Heavy and light chain replacements in an antibody against a bulb-type lectin domain

The target was a bulb-type lectin domain-containing protein from unclassified Streptomyces; the sequence may be one domain of a longer protein. Bulb-type lectin domains are best known for binding mannose. The binder was an antibody Fv, a heavy and a light variable domain. Structures and binding outcomes alike were computed by a model, and none was measured in the laboratory. Residues are numbered sequentially along each chain as shown.

Target sequence: MLGVGEYLTSPSGRNTLIMQTDGNLVAYVPGRPVWASGTNIAGTVLWMQNDGNLVLVAPGNRPIWATGTSGSGAYLQMQNDANVVVYRNGVPRWASNTAGR

Starting design: VH: DVQLQESGPSLVKPSQTLSLTCSVTGDPSKVPNLSWIRKFPGNRLEYMGYVDLAGKASYNPSLKSRISITRDTSKNQYYLDLNSVTTEDTATYYCANLALKYWGQGTLVTVSA VL: DIVLTQSPATLSVTPGNSVSLSCRASQSISSYLHWYQQKSHESPRLLIKYASTLVSGIPSRFSGSGSGTDFTLSINSVETEDFGMYFCQQPYTSVFTFGGGTKLEIK

In silico complex, binder last:
Amino acid sequence: MLGVGEYLTSPSGRNTLIMQTDGNLVAYVPGRPVWASGTNIAGTVLWMQNDGNLVLVAPGNRPIWATGTSGSGAYLQMQNDANVVVYRNGVPRWASNTAGR
Amino acid sequence: DVQLQESGPSLVKPSQTLSLTCSVTGDPSKVPNLSWIRKFPGNRLEYMGYVDLAGKASYNPSLKSRISITRDTSKNQYYLDLNSVTTEDTATYYCANLALKYWGQGTLVTVSA
Amino acid sequence: DIVLTQSPATLSVTPGNSVSLSCRASQSISSYLHWYQQKSHESPRLLIKYASTLVSGIPSRFSGSGSGTDFTLSINSVETEDFGMYFCQQPYTSVFTFGGGTKLEIK
């Protein structure tokens, strides 16, 4: 779970995926956003669920956004190339499509 | 490892602007967004607001007309300006990351004639 | 704004005994409550996040419980290093708020 104000960094430390207080999940390169979930309910947190779905959950256990991915063992990565990717068995299952930004 | 350190004047006169700097050293990637918090005499804590990686700020509505939070990404420095201070703004001021896990040591600012 | 009310204001304890600190929210905040310790002349230290999750590096004698409006921080077998102020904080709304604190002092 990525809680309010918590974040992932890319391995180099360059890029950041952060769960903001306004309920938006945002990927940044230095100085600018490159992707956002567009969600806006305060208290929203991010779950990489055991079923392989990546879900933003508002207070009251209310899903408000999801990748729709499936399969156990899925994981989320914030990448050095600025792409945000859900992988399963090394295969991308969802991406923000922000590579190279 | 990350270190946050507040700096600025310890004494400000009423009606002036209180200006503080937060310097982030070590691993600045641990502080993607920076918050300001203050602790009044009597141990009441107040969240003041934050600035994001793009320089966009969000403020506690109670301070909205008086507060500015900005950043200089080239220096890993963050700034708090609080306008038109009164003795009620006397507090210890902290910077912290948005999740409020990494905190500076705090700096006491006294507002007095 | 969500008001967090901490009780008692001061709690005196002999080292080795256990204590519980209370935080009550003015409305349901689910499990959206954090606990901090602040010793004299130090910055706040995050102990517990989301009511019951112990932060890495915090001693296991600290634990948290509760949901909705009533939350408890428990310290099993208080050590001399545990004396100081304890604050609760909610990340439920976009404007964070804090409780008024509980002072834990030596009896």
């Amino acid at each position: 779970m990525l809680g309010v104000g918590e974040y992932l960094t890319s391995p180099s430390g360059r890029n950041t995926l952060i769960m903001q207080t306004d309920g938006n999940l945002v990927a940044y390169v230095p100085g600018r956003p490159v992707w956002a979930s567009g969600t806006n309910i305060a208290g929203t947190v991010l779950w990489m669920q055991n079923d392989g779905n990546l879900v933003l959950v508002a207070p009251g256990n209310r899903p408000i956004w999801a990748t729709g991915t499936s399969g156990s063992g899925a994981y989320l990565q914030m990448q050095n190339d600025a792409n945000v990717v859900v992988y399963r068995n090394g295969v991308p299952r969802w991406a923000s499509n922000t590579a190279g930004r | 490892d990350v270190q946050l350190q507040e700096s600025g004047p310890s004494l400000v006169k009423p009606s002036q602007t209180l200006s503080l700097t937060c310097s982030v050293t070590g691993d600045p990637s641990k502080v993607p967004n920076l918050s300001w918090i203050r602790k009044f005499p009597g141990n009441r804590l107040e969240y003041m607001g934050y600035v994001d990686l793009a320089g966009k700020a969000s403020y506690n509505p109670s301070l909205k007309s008086r507060i500015s939070i900005t950043r200089d990404t080239s220096k890993n420095q963050y700034y708090l300006d609080l306008n038109s201070v009164t003795t009620e703004d006397t507090a210890t001021y902290y910077c912290a990351n948005l999740a409020l896990k990494y905190w500076g040591q705090g700096t006491l600012v006294t507002v007095s004639a | 704004d969500i008001v967090l009310t901490q009780s008692p204001a001061t709690l005196s304890v002999t080292p080795g005994n256990s204590v519980s600190l209370s935080c009550r929210a003015s409305q349901s905040i689910s499990s959206y409550l954090h606990w901090y310790q602040q010793k004299s002349h130090e910055s706040p230290r995050l102990l517990i996040k989301y009511a019951s999750t112990l932060v890495s590096g915090i001693p296991s004698r600290f634990s948290g419980s509760g949901s909705g409006t009533d939350f408890t921080l428990s310290i099993n077998s208080v050590e001399t290093e545990d004396f100081g102020m304890y604050f609760c904080q909610q990340p439920y709304t976009s404007v964070f708020t804090f409780g008024g604190g509980t002072k834990l002092e030596i009896k």

In the starting design, the heavy chain lay across one part of the target's strands. In CDR-H1, the backbone of heavy K30 hydrogen-bonded to target Y7, heavy P32 packed against target Y7, T16 and I18, and heavy N33 touched target I18. In CDR-H2, heavy D52 hydrogen-bonded to target Y28, beside heavy L53 on target T16 and Y28. In CDR-H3, heavy L98 packed on target G5 and T21, and heavy A99 on target G5.

The light chain covered the neighboring surface. Light Y32 met target G43, V45 and P59, and its side chain hydrogen-bonded to the backbone of G43. Light K49, a framework residue, formed a salt bridge with target E6. Light Y50 packed on target M1, G3 and V45 while its side chain hydrogen-bonded to the backbone of V4. Light Y92 rested on target P59, and light F96 on target V4 and T21.

Each candidate below was built on the template, meaning the best design up to that point. A candidate became the new template only if it scored above the old one.

1. The first candidate carried heavy L98V/light S94A, one replacement in CDR-H3 and one in CDR-L3. It scored level with the template, which was kept. Heavy L98 had packed on target G5 and T21; V98 held only G5, plausibly because valine is smaller. Heavy P32 also lost its contact with target T16. Light S94 had made only slight contact with target T21 and A42, and A94 did the same. The pair was predicted to be neutral together, which does not show what each replacement did alone.

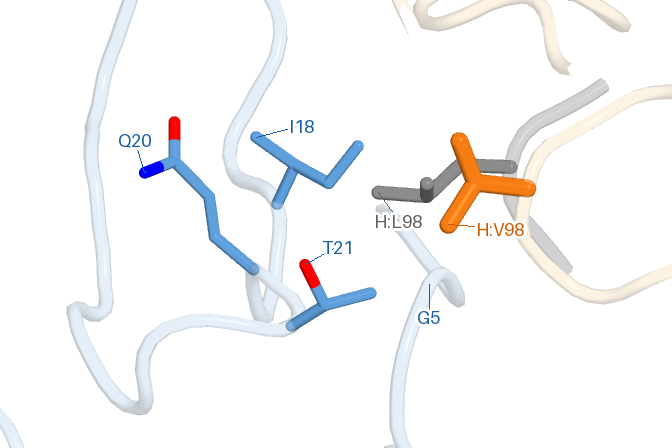
Heavy L98V near target G5, I18, Q20 and T21, with the old side chain in gray, the new one in orange and the target's residues in blue. In every panel, a dashed line is a polar contact in that particular model; the text follows the consensus of the predictions, so the two can differ.

2. This candidate carried a single replacement in CDR-L1, light S30E. It scored above the template and became the new one. Light S30 had made no steady contact with the target. E30 packed on target P59, and its side chain hydrogen-bonded to the backbone of target G60. Light Y32 gave up its packing on target V45, yet binding was still predicted to improve. A likely reason is reach: glutamate is longer than serine and ends in a group that hydrogen-bonds well.

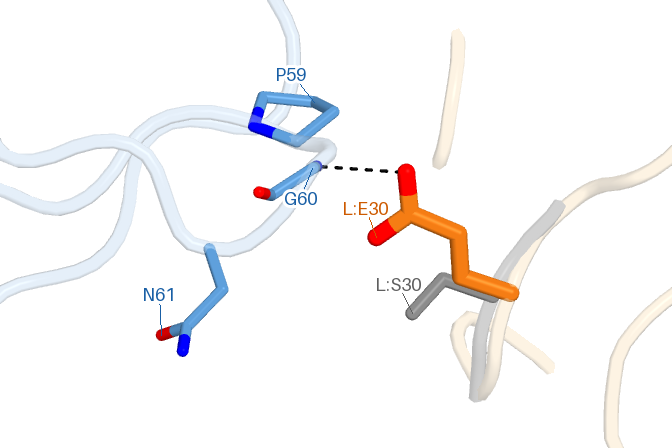
Light S30E beside target P59, G60 and N61.

3. Heavy K30R/light E30D put one replacement in CDR-H1 and another in CDR-L1. The candidate was predicted to bind about as well as the template, which stayed in place. Heavy R30 kept the hydrogen bond to target Y7, as might be expected of a bond made by the backbone rather than the side chain. Light D30 kept its bond to the backbone of target G60 but lost the packing on P59, probably because aspartate is shorter than glutamate. Light Y32 regained target V45.

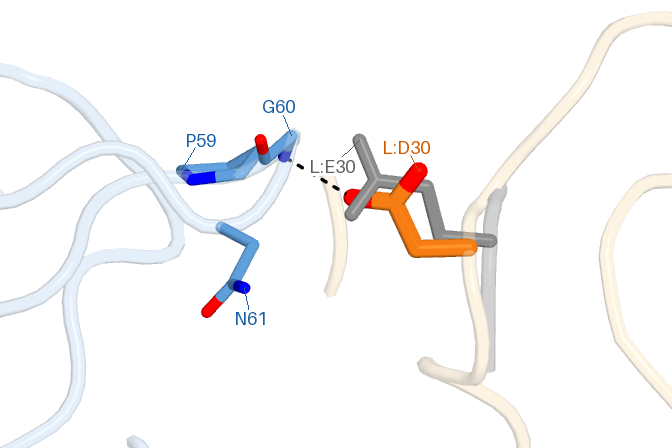
Light E30D beside target P59, G60 and N61.

4. Two heavy-chain replacements, P32L/D52E, fell in CDR-H1 and CDR-H2. The candidate scored below the template and was set aside. Heavy P32 had packed on target Y7, T16 and I18; L32 kept T16 and I18 but not Y7, which heavy K30 now packed against. Heavy D52 had hydrogen-bonded to target Y28, whereas E52 bonded to target Q20 instead and sat close to target D22. Two negative charges near each other may have contributed to the predicted loss, though the pair leaves the share of each replacement open. Heavy L53 also lost target T16.

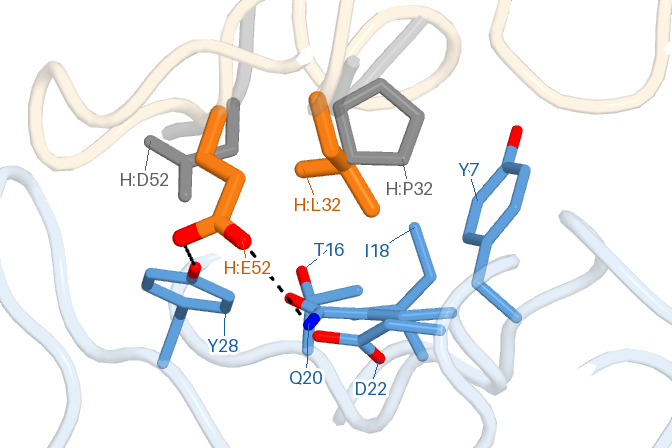
Heavy P32L and D52E near target Y7, T16, I18, Q20, D22 and Y28.

5. Heavy N33H/D52N again paired CDR-H1 with CDR-H2. This candidate scored far above the template and took its place. Heavy N33 had packed only on target I18. H33 packed on target I18, Q20 and Y28 and hydrogen-bonded to Q20. Heavy N52 kept the hydrogen bond to target Y28 that D52 had made, now without a negative charge. The larger, aromatic and still polar histidine plausibly accounts for the added contacts, but the two replacements were not tested apart, so the large predicted gain belongs to the pair.

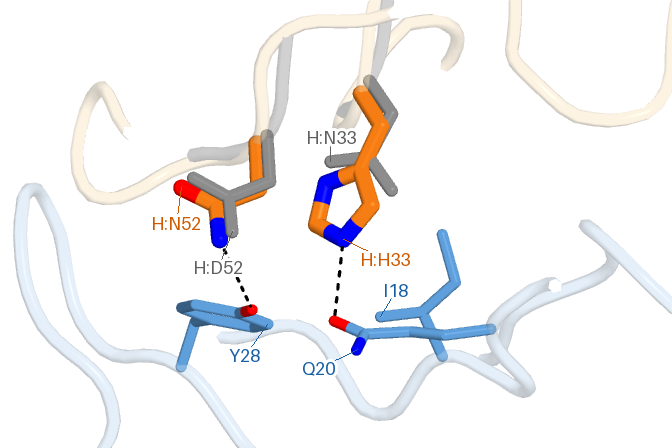
Heavy N33H and D52N facing target I18, Q20 and Y28.

6. Heavy L53Y/light Y50I changed CDR-H2 and CDR-L2 together. The candidate scored far below the template, which was retained. In the template, heavy L53 packed on target T16 and Y28, while light Y50 packed on target M1 and G3 and its side chain hydrogen-bonded to the backbone of V4. Neither new side chain was placed reliably by the model, so no new contacts can be read from it. Isoleucine cannot form a side-chain hydrogen bond, which may be part of the predicted loss, but the two effects cannot be separated.

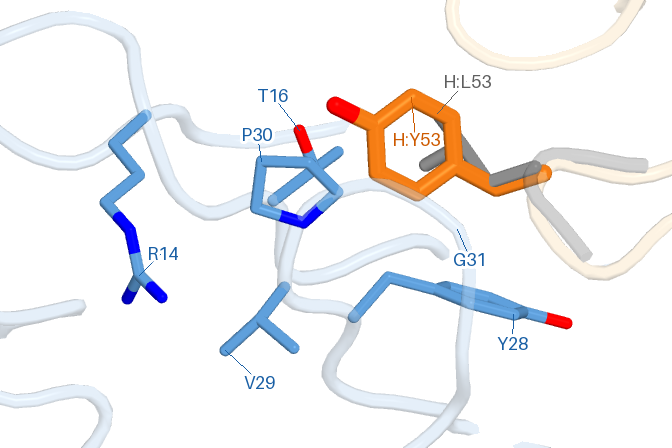
Heavy L53Y near target R14, T16, Y28, V29, P30 and G31.

7. Heavy N52W, alone in CDR-H2, was the only replacement in this candidate. It was predicted to impair binding severely, and the template did not change. Heavy N52 had hydrogen-bonded to target Y28; W52 packed on that tyrosine without the bond. Heavy L53 lost target T16, while heavy K30 gained packing on target Y7 and heavy Y50 gained a hydrogen bond to target T21. Tryptophan's bulk probably disturbed a spot that suited a small polar side chain, and the new contacts did not make up for it.

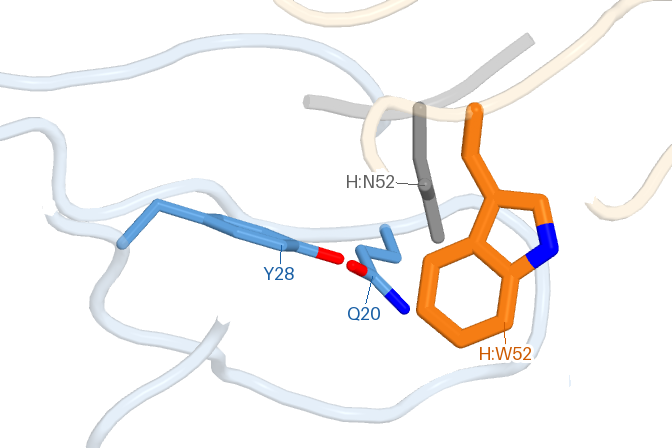
Heavy N52W against target Q20 and Y28.

8. Heavy S29N/L98I combined a CDR-H1 replacement with one in CDR-H3. The candidate scored below the template and was not adopted. Heavy S29 had packed on target G13; N29 still did, and its side chain added a hydrogen bond to the backbone of G13. Heavy I98 kept L98's packing on target G5 and T21. The one recorded loss was the contact of heavy A99 with target E6. These contacts do not explain the predicted drop, and the pair does not show which replacement caused it.

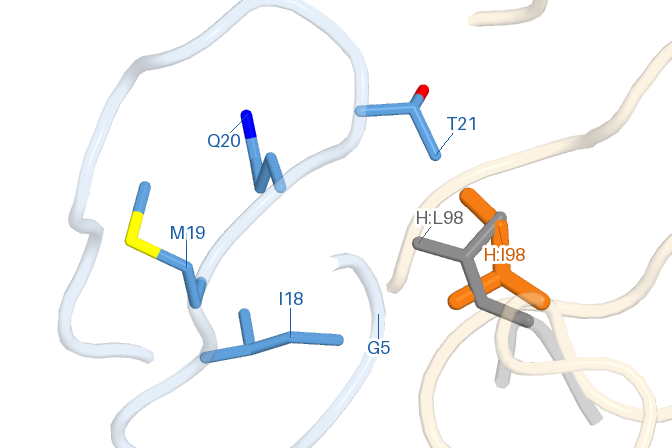
Heavy L98I near target G5, I18, M19, Q20 and T21.

9. Light K49F replaced a framework residue that touched the target. The candidate scored far below the template, which was kept. Light K49 had formed a salt bridge with target E6. The model gave F49 no dependable position, so its contacts cannot be described. The likely reason for the predicted loss is charge: phenylalanine has none with which to pair with the glutamate.

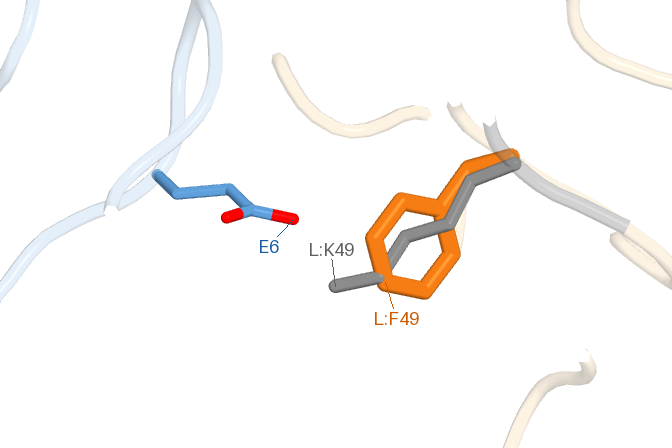
Light K49F near target E6, with the variant laid onto the earlier design's pose.

10. Heavy A54V made a small side chain in CDR-H2 somewhat larger. It was predicted to impair binding, and the template stayed as it was. Heavy A54 had lain lightly against target Y28, G31, R32 and P33. V54 packed more firmly on Y28 and R32, but the neighboring heavy N52 lost its hydrogen bond to Y28. The added bulk may have cost more at N52 than it gained at position 54.

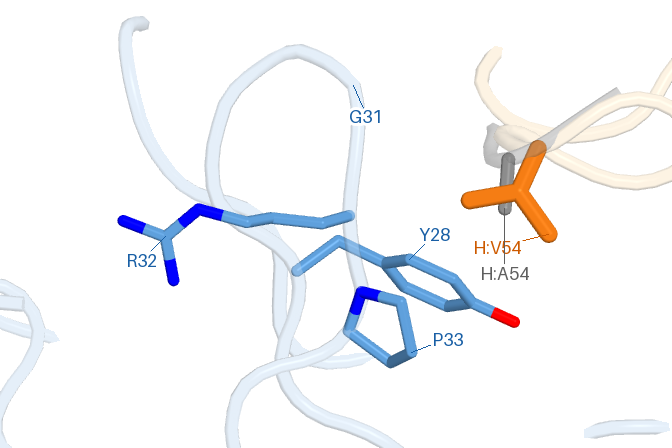
Heavy A54V near target Y28, G31, R32 and P33.

11. Heavy L53I/light E30G altered CDR-H2 and CDR-L1. The candidate scored far below the template and was dropped. Heavy I53 still packed on target T16 and Y28, as L53 had. Light G30 made no steady contact, so the packing on target P59 and the hydrogen bond to the backbone of G60 were both gone, as expected for a residue with no side chain to reach them. Light Y32 gained target V45, and heavy A99 lost target E6. The contact losses point toward light G30, but the pair does not settle how much each replacement cost.

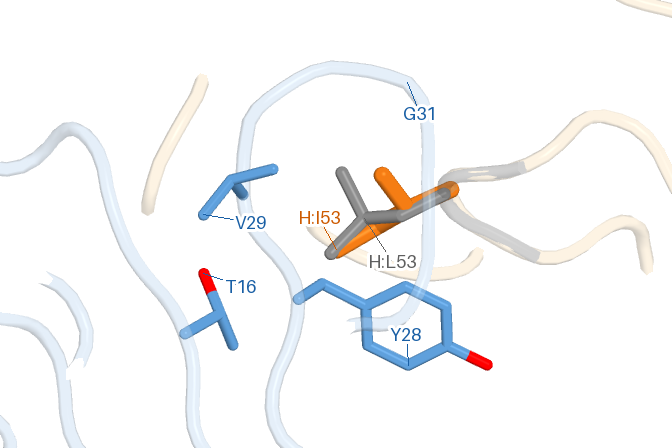
Heavy L53I near target T16, Y28, V29 and G31.

12. Heavy Y50W/L98F put larger aromatic rings in CDR-H2 and CDR-H3. The candidate was predicted to bind far worse than the template, which was kept. Heavy Y50 had only grazed target T21; W50 hydrogen-bonded to it. Heavy F98 kept target G5 and T21 and added I18 and Q20, and light Y32 gained V45. Against this, heavy L53 lost target T16 and heavy A99 lost E6. The extra bulk may have pushed these neighbors out of place, though either replacement could be responsible.

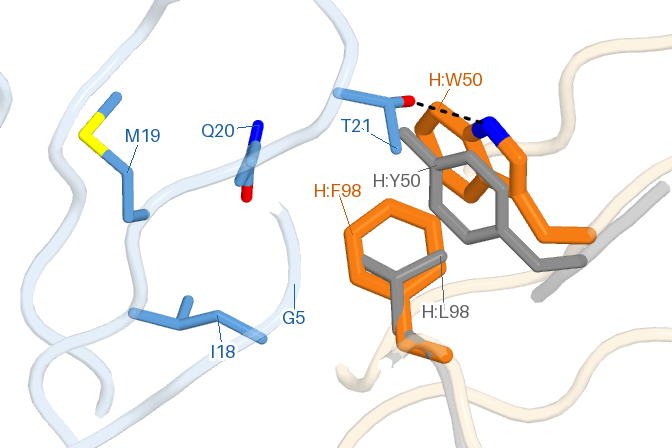
Heavy Y50W and L98F near target G5, I18, M19, Q20 and T21.

13. Light Y92L was a single replacement in CDR-L3. It scored about the same as the template, so the template remained. Light Y92 had packed on target P59. L92 did so too, and its backbone formed a hydrogen bond with the backbone of target G43. Packing on a proline plausibly needs only a sizeable nonpolar surface, which leucine also offers. The added bond brought no clear predicted gain.

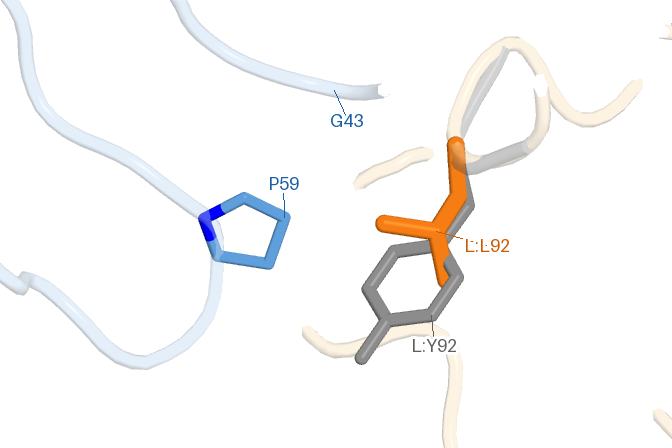
Light Y92L beside target G43 and P59.

14. Light Y50K replaced the CDR-L2 tyrosine with lysine. The candidate scored below the template and was not carried forward. Light Y50 had packed on target M1 and G3, with its side chain hydrogen-bonded to the backbone of V4. K50 kept only the packing on M1. Lysine lacks the aromatic ring and carries a charge, which probably made it a poorer partner for this largely nonpolar patch.

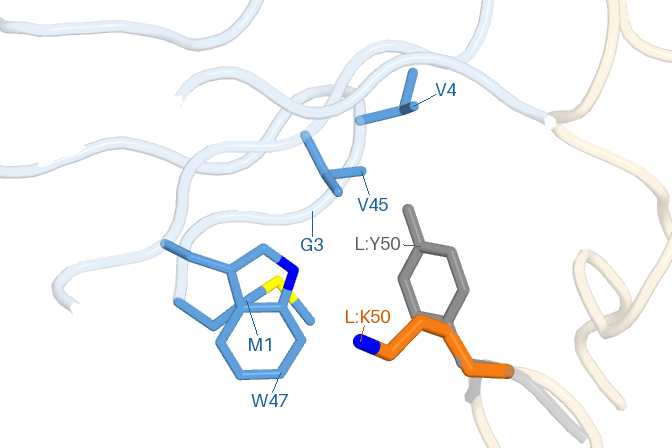
Light Y50K near target M1, G3, V4, V45 and W47.

15. Heavy L98Y/light Y50F changed CDR-H3 and CDR-L2. The candidate scored far below the template, which was retained. Heavy Y98 packed on target G5, I18, Q20 and T21 and hydrogen-bonded to T21, including its backbone. Light F50 packed on target M1, G3 and V45 but lost the bond to the backbone of V4, as expected without tyrosine's hydroxyl. Elsewhere, heavy H33 lost its packing on target Q20, heavy N52 its bond to Y28 and heavy A99 its contact with E6. The predicted cost may lie in these losses, but it cannot be divided between the two replacements.

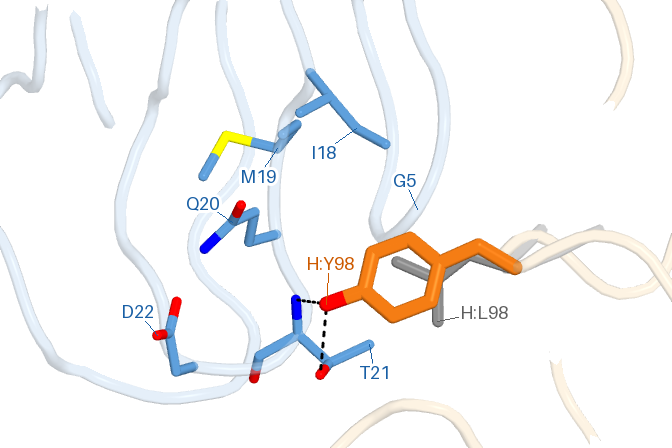
Heavy L98Y near target G5, I18, M19, Q20, T21 and D22.

The best design overall was the template set by heavy N33H/D52N, which also carried light S30E. It scored far above the starting design, and its interface was predicted with confidence.

Final design: VH: DVQLQESGPSLVKPSQTLSLTCSVTGDPSKVPHLSWIRKFPGNRLEYMGYVNLAGKASYNPSLKSRISITRDTSKNQYYLDLNSVTTEDTATYYCANLALKYWGQGTLVTVSA VL: DIVLTQSPATLSVTPGNSVSLSCRASQSIESYLHWYQQKSHESPRLLIKYASTLVSGIPSRFSGSGSGTDFTLSINSVETEDFGMYFCQQPYTSVFTFGGGTKLEIK

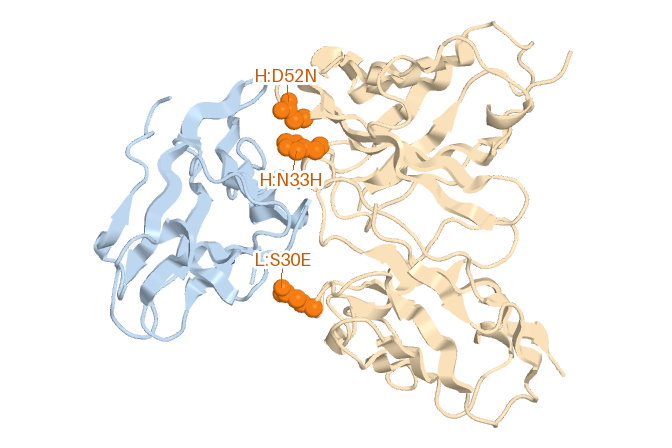
The whole final complex, with the target in pale blue, the binder in pale orange and the side chains that differ from the start, heavy H33 and N52 and light E30, as orange spheres.

What this target wants from a binder, as far as the predictions go, is a set of well-fitted contacts rather than simply more of them. Around target Y28 and Q20, they favored heavy H33 together with a small polar residue at heavy 52. Each candidate that lost the hydrogen bond from heavy 52 to target Y28 scored below its template, and tryptophan did so as a lone replacement. Heavy 54 next door was best left small.

On the light chain, the predictions favored a lysine at 49 to pair with target E6, and a tyrosine at 50, which can both pack on target M1 and G3 and bond to the backbone of V4. Lysine at light 50 scored lower on its own; isoleucine and phenylalanine did so only in pairs. At light 30, an acidic side chain able to reach the backbone of target G60 was favored over serine, and glycine is best avoided, though it was tested only alongside another replacement. Light 92 tolerated tyrosine or leucine against target P59.

Other lessons are less certain. At heavy 98, valine was neutral in a pair, while isoleucine, phenylalanine and tyrosine each belonged to pairs that scored lower, so leucine is the cautious choice. Leucine also looks safest at heavy 53, where both alternatives came in poorly scoring pairs. Above all, the predictions warn against adding bulk for its own sake: several larger side chains gained contacts of their own while neighboring ones were lost.